The target was the large polyvalent protein-associated domain-containing protein.

Target sequence: MREKHMEYIVYKRFRGAGIEGEFNLRYGTVVAEIEGFLFASDDRRICAATSENGWEHFRPNTQEGAERQKMLNDLYRWYTKNGCGEDFTDDKWPGQENGYWKNRLRTASTSRLKQIYAEKIGGKACISSQGKERLTDTQTV

Starting binder sequence: PPKYRLSKKQKQRLESALENDPERVFDLINEYWDQGLSEGHPEYVEDILSEAIDKIWKLKEEANQ

Predicted starting complex, target first:
Amino acid sequence: MREKHMEYIVYKRFRGAGIEGEFNLRYGTVVAEIEGFLFASDDRRICAATSENGWEHFRPNTQEGAERQKMLNDLYRWYTKNGCGEDFTDDKWPGQENGYWKNRLRTASTSRLKQIYAEKIGGKACISSQGKERLTDTQTV
Amino acid sequence: PPKYRLSKKQKQRLESALENDPERVFDLINEYWDQGLSEGHPEYVEDILSEAIDKIWKLKEEANQ
Repeated sequence: MREKHMEYIVYKRFRGAGIEGEFNLRYGTVVAEIEGFLFASDDRRICAATSENGWEHFRPNTQEGAERQKMLNDLYRWYTKNGCGEDFTDDKWPGQENGYWKNRLRTASTSRLKQIYAEKIGGKACISSQGKERLTDTQTV
Repeated sequence: PPKYRLSKKQKQRLESALENDPERVFDLINEYWDQGLSEGHPEYVEDILSEAIDKIWKLKEEANQ
């Protein structure tokens, strides 16, 4: 029996050069992660999962991945609206000197994202509030 | 100049699909992409895709209980 591999899904259209040719991947396309690389259904190698194209266009096709992405998007909106302050200084993000703040959030561990989320947006509801509401607040903007 | 923007009707269709059949969210987003959807709406698109994926997984979990 073949070893199970992780599925990733296209969150942002990918049209351009991959490792094994040109791709035009539609939103919602599922790709296979094998040994750190993403493969299309025609078995062509697209990119490393950890490459710039990998983390820009693909997310794990799991509930945890979807919940993580919702946290990221909420944090992107929060920081865009409120400013970054001193939250993204190099001493707080070792190994990512001068990194763009969205990239620092995108590559952070889920545990760290949960801590930041609770601090900035609130600890009223857990981040996995069953998906019915992403936030407990009812205000819309 | 205005970048590509989803219309109110397109958003209503996406939100209805999210509620009734989350896998159709992908079909609709791809339709709008073929019509010219661009980077002008990355946060909304990522949000609704994330919600669709979360709902698909929640439905699978409920079916397995």

All structures and affinities described here were predicted by computation, with no experimental measurements behind them.

Trial 1 changed the binder's isoleucine 29 to valine, glutamate 46 to threonine and isoleucine 53 to methionine. Ile29 had rested against target Tyr27, Glu46 had grazed target Tyr11, Gln69 and Asn73, and Ile53 had met target Ile9 and Ala66. Predicted affinity was about unchanged, so the starting sequence remained the working design. Val29 and Met53 kept the same partners, suggesting that both sites tolerated another hydrophobic side chain, while Thr46 formed a backbone hydrogen bond with target Asn73.

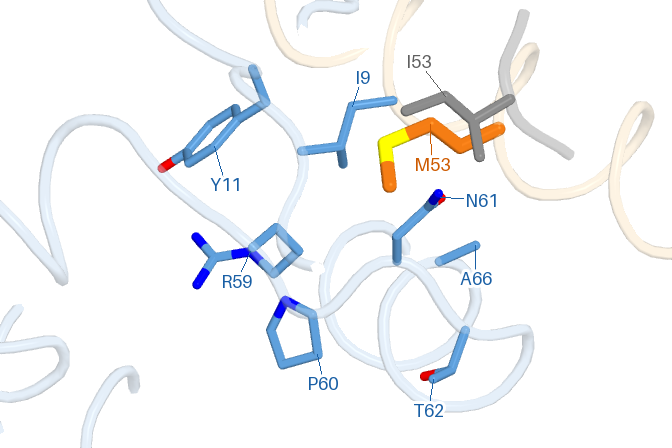
Isoleucine 53 to methionine, with the old side chain gray, the new one orange and target residues, including Ile9, Tyr11 and Ala66, blue. In every panel, a dashed line is a polar contact in that particular model; only those that persist from model to model count as bonds in the text.

Trial 2 changed tryptophan 33 to isoleucine, glutamate 51 to valine and isoleucine 53 to tryptophan. On the target, Trp33 had lain against Arg13 and Tyr27, Glu51 had brushed Lys70, and Ile53 had touched Ile9 and Ala66. Predicted affinity fell, and the edits were dropped. The variant could not be placed reliably on the target. Losing a broad ring at 33 or crowding position 53 might have been responsible.

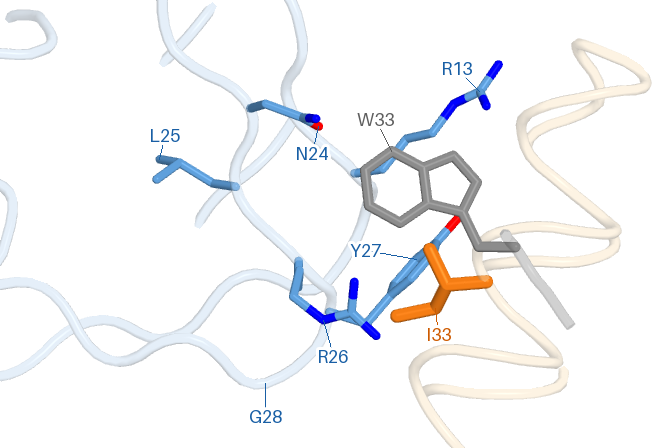
Tryptophan 33 to isoleucine, overlaid on the earlier pose near target Arg13, Arg26 and Tyr27.

Trial 3 made a single edit in the binder's second helix, isoleucine 29 to leucine, at a position touching target Tyr27. Predicted affinity rose sharply, and this became the working design. Leu29 still met Tyr27, while binder Asn30 gained a hydrogen bond and Asp34 a salt bridge, both to target Arg13. Leucine branches farther from the backbone and suits helices better, which may have helped its neighbors settle against the target.

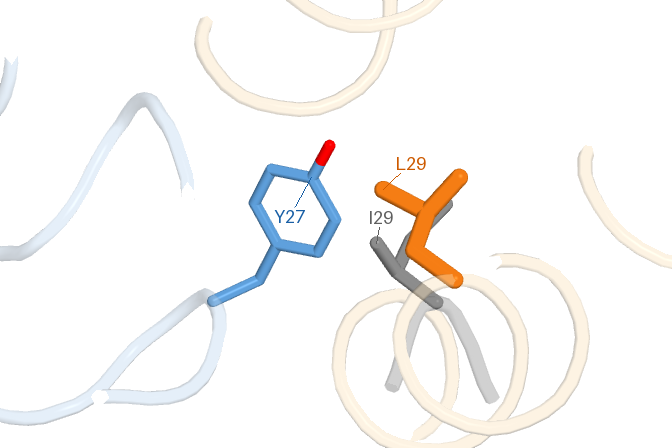
Isoleucine 29 to leucine beside target Tyr27.

Trial 4 changed valine 45 to leucine in the third helix, where Val45 had also rested on target Tyr27. Predicted affinity was lower, so valine stayed. Despite its greater size, Leu45 only skimmed the ring, and hydrogen bonds to target Asn73 and Gln63 disappeared elsewhere. The longer side chain probably fitted this spot less well.

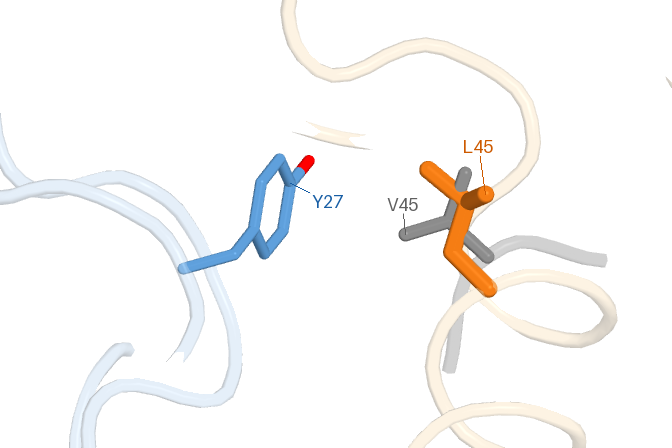
Valine 45 to leucine beside target Tyr27.

Trial 5 combined serine 38 to leucine with aspartate 54 to valine. Ser38, in a loop, had no lasting target contact, while Asp54, in the third helix, formed a salt bridge with target Lys70. Predicted affinity rose, and both edits were kept. Leu38 reached target Tyr27, and Val54 lay against target Ala66, Glu67 and Lys70. Even charged side chains have nonpolar stems, so added hydrophobic contact may have outweighed the lost salt bridge, though neither edit was tested alone.

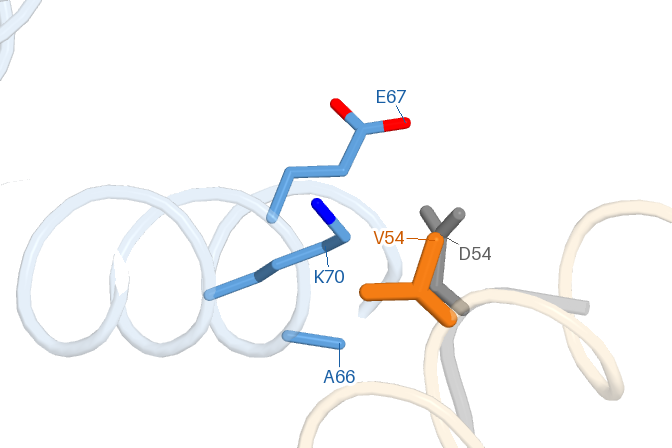
Aspartate 54 to valine among target Ala66, Glu67 and Lys70.

Trial 6 changed glutamate 43 to glutamine and tryptophan 57 to valine. Glu43 had grazed target Lys102, while Trp57 had covered target Asn61, Thr62 and Gln63 and hydrogen-bonded to Asn61. The pair lowered predicted affinity and was discarded. Gln43 brushed target Arg77, and Val57 reached only target Asn61, suggesting that a small side chain could not span the surface the ring had covered.

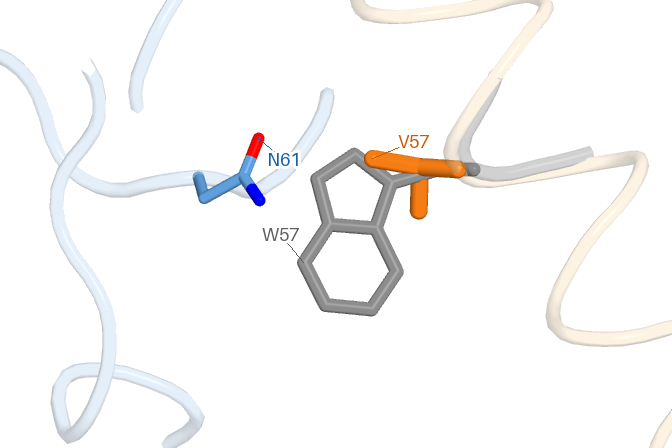
Tryptophan 57 to valine near target Asn61, with the old binder overlaid on the new pose.

Trial 7 changed asparagine 30 to aspartate, tryptophan 33 to aspartate and aspartate 47 to isoleucine. Asn30 had sat against target Arg26 and Tyr27, hydrogen-bonding to Arg13 and the Tyr27 backbone. Trp33 had covered target Arg13, Arg15 and Tyr27, and Asp47 had formed a salt bridge with target Arg77. Predicted affinity fell steeply, and the working design stood. Asp30 lost the Arg13 bond, Asp33 gained a salt bridge to Arg13 but lost Arg15, and Ile47 touched target Asn73 and Arg77 without pairing charges. Negative charge near the arginines apparently could not make up for what was removed.

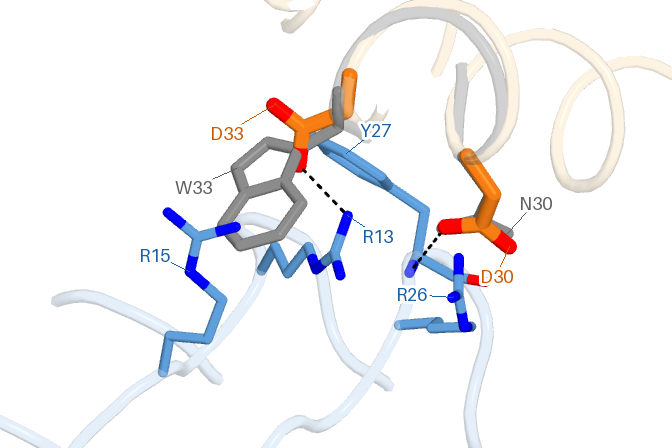
Asparagine 30 to aspartate and tryptophan 33 to aspartate, with target Arg13, Arg15, Arg26 and Tyr27.

Trial 8 changed only asparagine 30 to valine, at the site hydrogen-bonded to target Arg13 and the Tyr27 backbone. Predicted affinity was far lower, and asparagine was retained. No trustworthy bound arrangement emerged. Valine's side chain cannot form hydrogen bonds, so the edit plausibly removed a polar anchor.

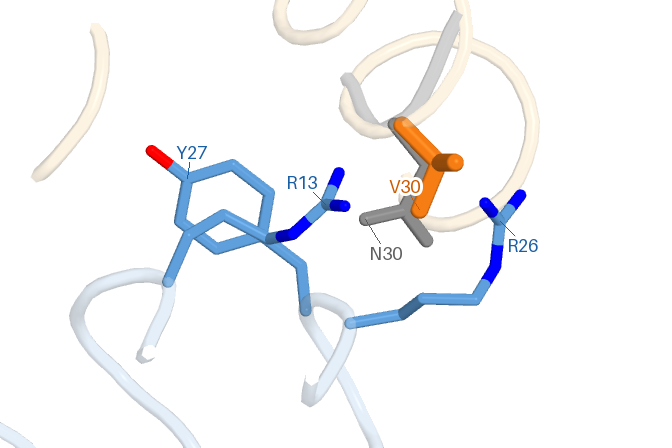
Asparagine 30 to valine, overlaid on the earlier pose beside target Arg13, Arg26 and Tyr27.

Trial 9 combined asparagine 30 to aspartate and tryptophan 33 to aspartate with lysine 60 to glutamate. Asn30 and Trp33 had engaged the target patch around Arg13 and Tyr27, whereas Lys60 had no regular partner. Predicted affinity fell a long way, and nothing was kept. The aspartates behaved as in trial 7, and Glu60 found no partner either. This pointed to the shared pair of edits, without separating their effects.

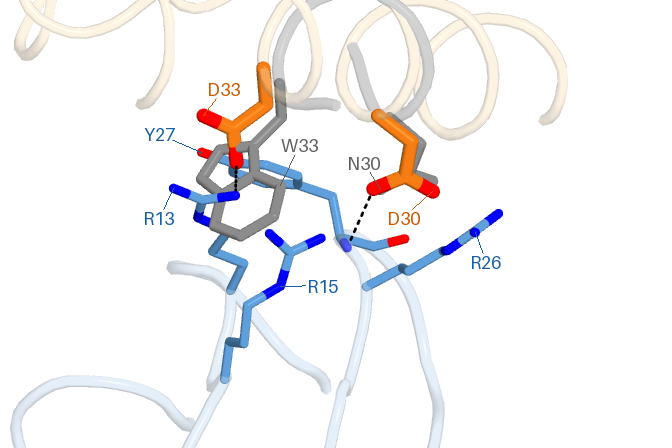
Target Arg13, Arg15, Arg26 and Tyr27 around the edits asparagine 30 to aspartate and tryptophan 33 to aspartate.

Trial 10 changed phenylalanine 26 to isoleucine, serine 50 to threonine and glutamate 51 to tryptophan. Phe26 had touched target Tyr27 and Gly28. Ser50 and Glu51 had both met target Lys70, with Ser50 also hydrogen-bonded to target Asn73. Predicted affinity was higher, and all three entered the working design. Ile26 kept Tyr27, Thr50 added target Tyr11 and Gln69, and Trp51 added target Ser129 and Gln130. The binder also shifted, its His41 and Glu46 forming hydrogen bonds to target Asp137 and Gln69, respectively. The wider contact may have helped, but no single edit could be credited.

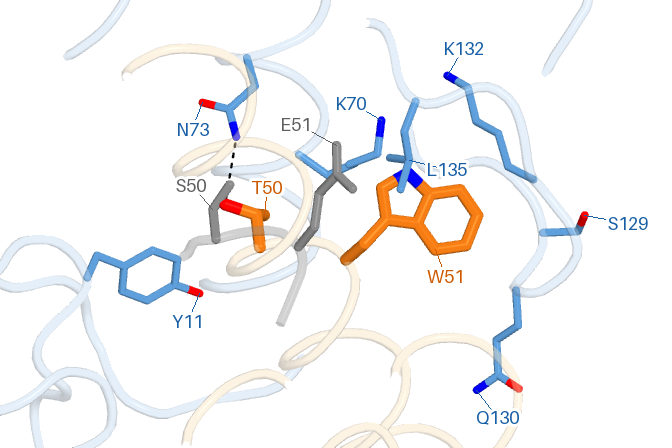
Serine 50 to threonine and glutamate 51 to tryptophan, near target Tyr11, Lys70, Asn73, Ser129 and Gln130.

Trial 11 changed threonine 50 to alanine, tryptophan 51 to glutamate and lysine 55 to arginine. Thr50 and Trp51 had made the contacts just described, and Lys55 had grazed target Gln130. Predicted affinity held roughly level, leaving the working design as it was. Ala50 made only faint contacts and Arg55 no consistent ones, while Glu51 touched target Lys70 and formed a salt bridge with target Arg134. Either that bridge offset the losses, or Thr50 and Trp51 mattered less than their contacts suggested.

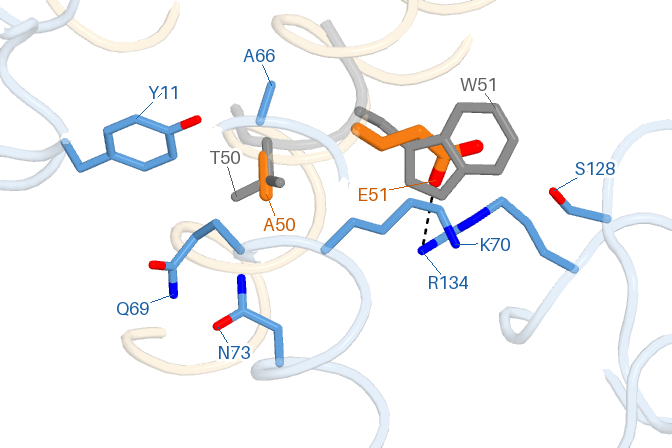
Threonine 50 to alanine and tryptophan 51 to glutamate, near target Tyr11, Gln69, Lys70, Asn73 and Arg134.

Trial 12 changed glutamate 15 to lysine, asparagine 30 to glutamine and leucine 49 to histidine. On the target, Glu15 had brushed Leu135, Asn30 had hydrogen-bonded to Arg13 and Tyr27, and Leu49 had nestled against Tyr11 and Tyr27. A large fall in predicted affinity ruled the variant out. Its placement was too uncertain to assign contacts. Glutamine may have been too long for asparagine's bonds, or histidine too polar for a site beside the tyrosine rings.

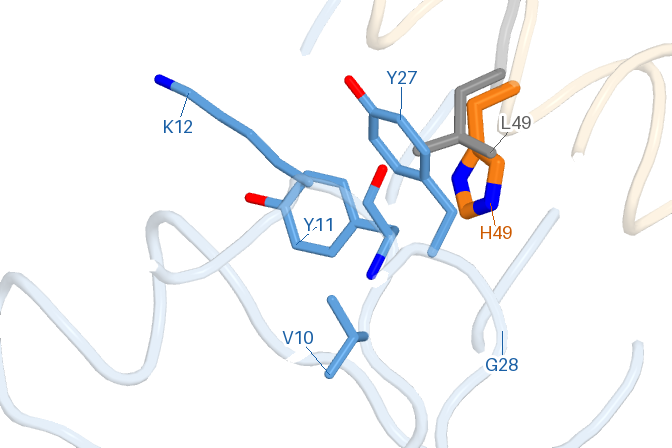
Leucine 49 to histidine near target Tyr11 and Tyr27.

Trial 13 changed leucine 29 to glycine and aspartate 47 to asparagine. Leu29 had leaned on target Tyr27, and Asp47 had paired with target Arg77. Predicted affinity was much lower, and neither edit was adopted. The binder shifted, Gly29 scarcely reached Tyr27, and Asn47 made a hydrogen bond in place of the salt bridge. Glycine lacks a side chain and tends to loosen helices, although the lost charge could also have contributed.

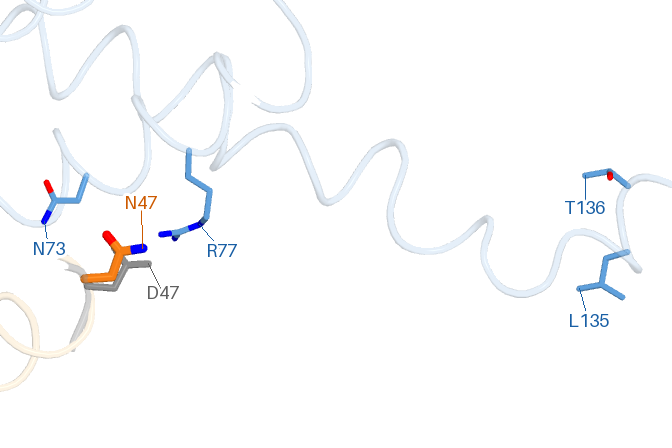
Aspartate 47 to asparagine near target Asn73 and Arg77.

Trial 14 changed arginine 5 to glutamine, glutamate 46 to valine and glutamate 61 to aspartate. Arg5 had grazed target Gln139, while Glu46 and Glu61 had hydrogen-bonded to target Gln69 and Gln63, respectively. Predicted affinity fell sharply, and the edits were set aside. The complex could not be modelled with confidence. Valine and the shorter aspartate may have broken those bonds or weakened the third helix.

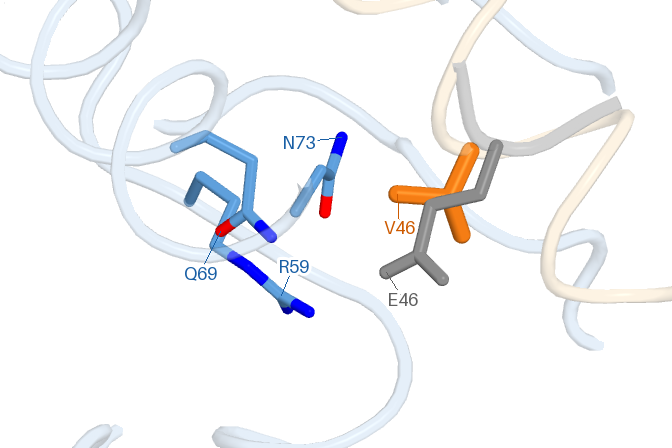
Glutamate 46 to valine, overlaid on the earlier pose near target Arg59, Gln69 and Asn73.

Trial 15 paired arginine 5 to isoleucine with lysine 58 to methionine. Arg5 had lightly touched target Gln139, as had Lys58 target Gln63 and Glu67. Predicted affinity hardly moved, and the working design was retained. Ile5 settled against Gln139, while Met58 had no persistent contact. Both positions seemed peripheral.

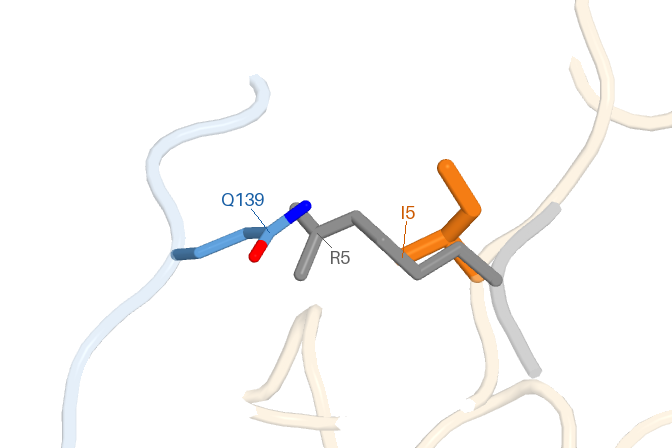
Arginine 5 to isoleucine beside target Gln139.

Trial 16 changed isoleucine 26 to lysine, aspartate 47 to threonine and lysine 58 to threonine. On the target, Ile26 had met Tyr27, Asp47 had paired with Arg77, and Lys58 had skimmed Gln63 and Glu67. Predicted affinity came out lower, so the edits were dropped. Lys26 only grazed target Tyr27 and Gly28, Thr47 merely brushed target Asn73, and Thr58 had no stable partner. Losing the hydrophobic contact, the salt bridge or both was the likely cause.

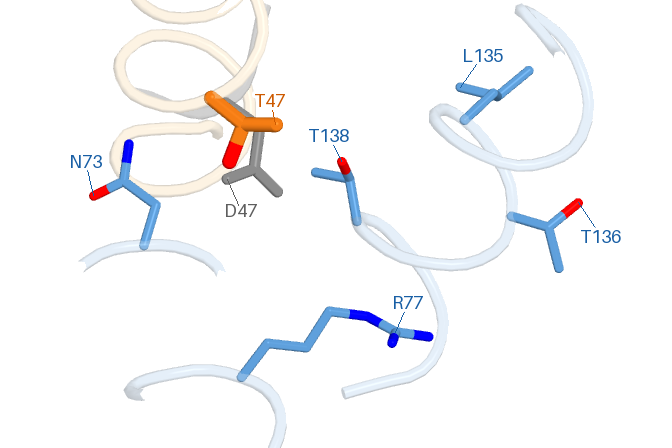
Aspartate 47 to threonine near target Asn73, Arg77 and Leu135.

Trial 17 changed valine 54 to methionine, where Val54 had rested against target Ala66 and Lys70. Predicted affinity stayed about the same, and valine remained. Met54 kept both partners, suggesting that this site accepted nonpolar side chains of different lengths.

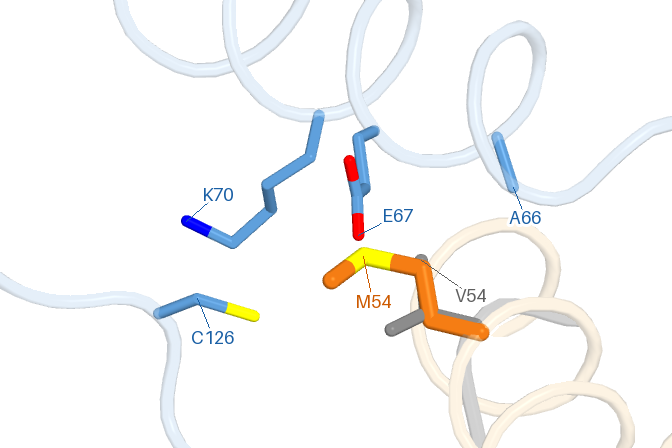
Valine 54 to methionine among target Ala66, Glu67 and Lys70.

The best design overall was the working design from trial 10, whose predicted affinity was far higher than that of the start. It carried Ile26, Leu29, Leu38, Thr50, Trp51 and Val54 in place of the original residues.

Final binder sequence: PPKYRLSKKQKQRLESALENDPERVIDLLNEYWDQGLLEGHPEYVEDILTWAIVKIWKLKEEANQ

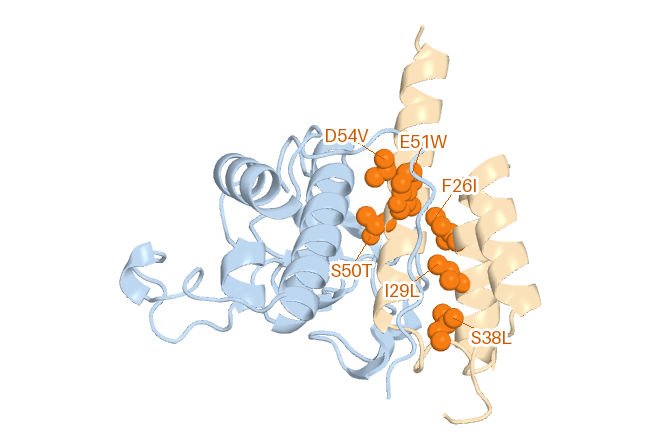
The final complex, with the target pale blue, the binder pale orange and side chains that differ from the start as orange spheres.

The predictions favored a binder that surrounded target Tyr27 with well-fitted hydrophobic side chains at positions 26, 29, 33, 38, 45 and 49. Shape mattered, as single edits favored leucine over isoleucine at 29 but valine over leucine at 45. Beside this cluster they favored Asn30, hydrogen-bonded to target Arg13 and the Tyr27 backbone; every variant that replaced it had far lower predicted affinity.

On the less direct evidence of combined edits, the predictions favored broad rings at binder positions 33 and 57, a nonpolar residue at 54, an aspartate at 47 facing target Arg77, and glutamates at 46 and 61 facing target Gln69 and Gln63. Binder positions 5, 50, 51, 55 and 58 appeared more forgiving. The changes to avoid were putting glycine or polar residues into the cluster around target Tyr27, shrinking Trp33 or Trp57, and trading Asn30 and Trp33 for acids simply because target arginines lay nearby.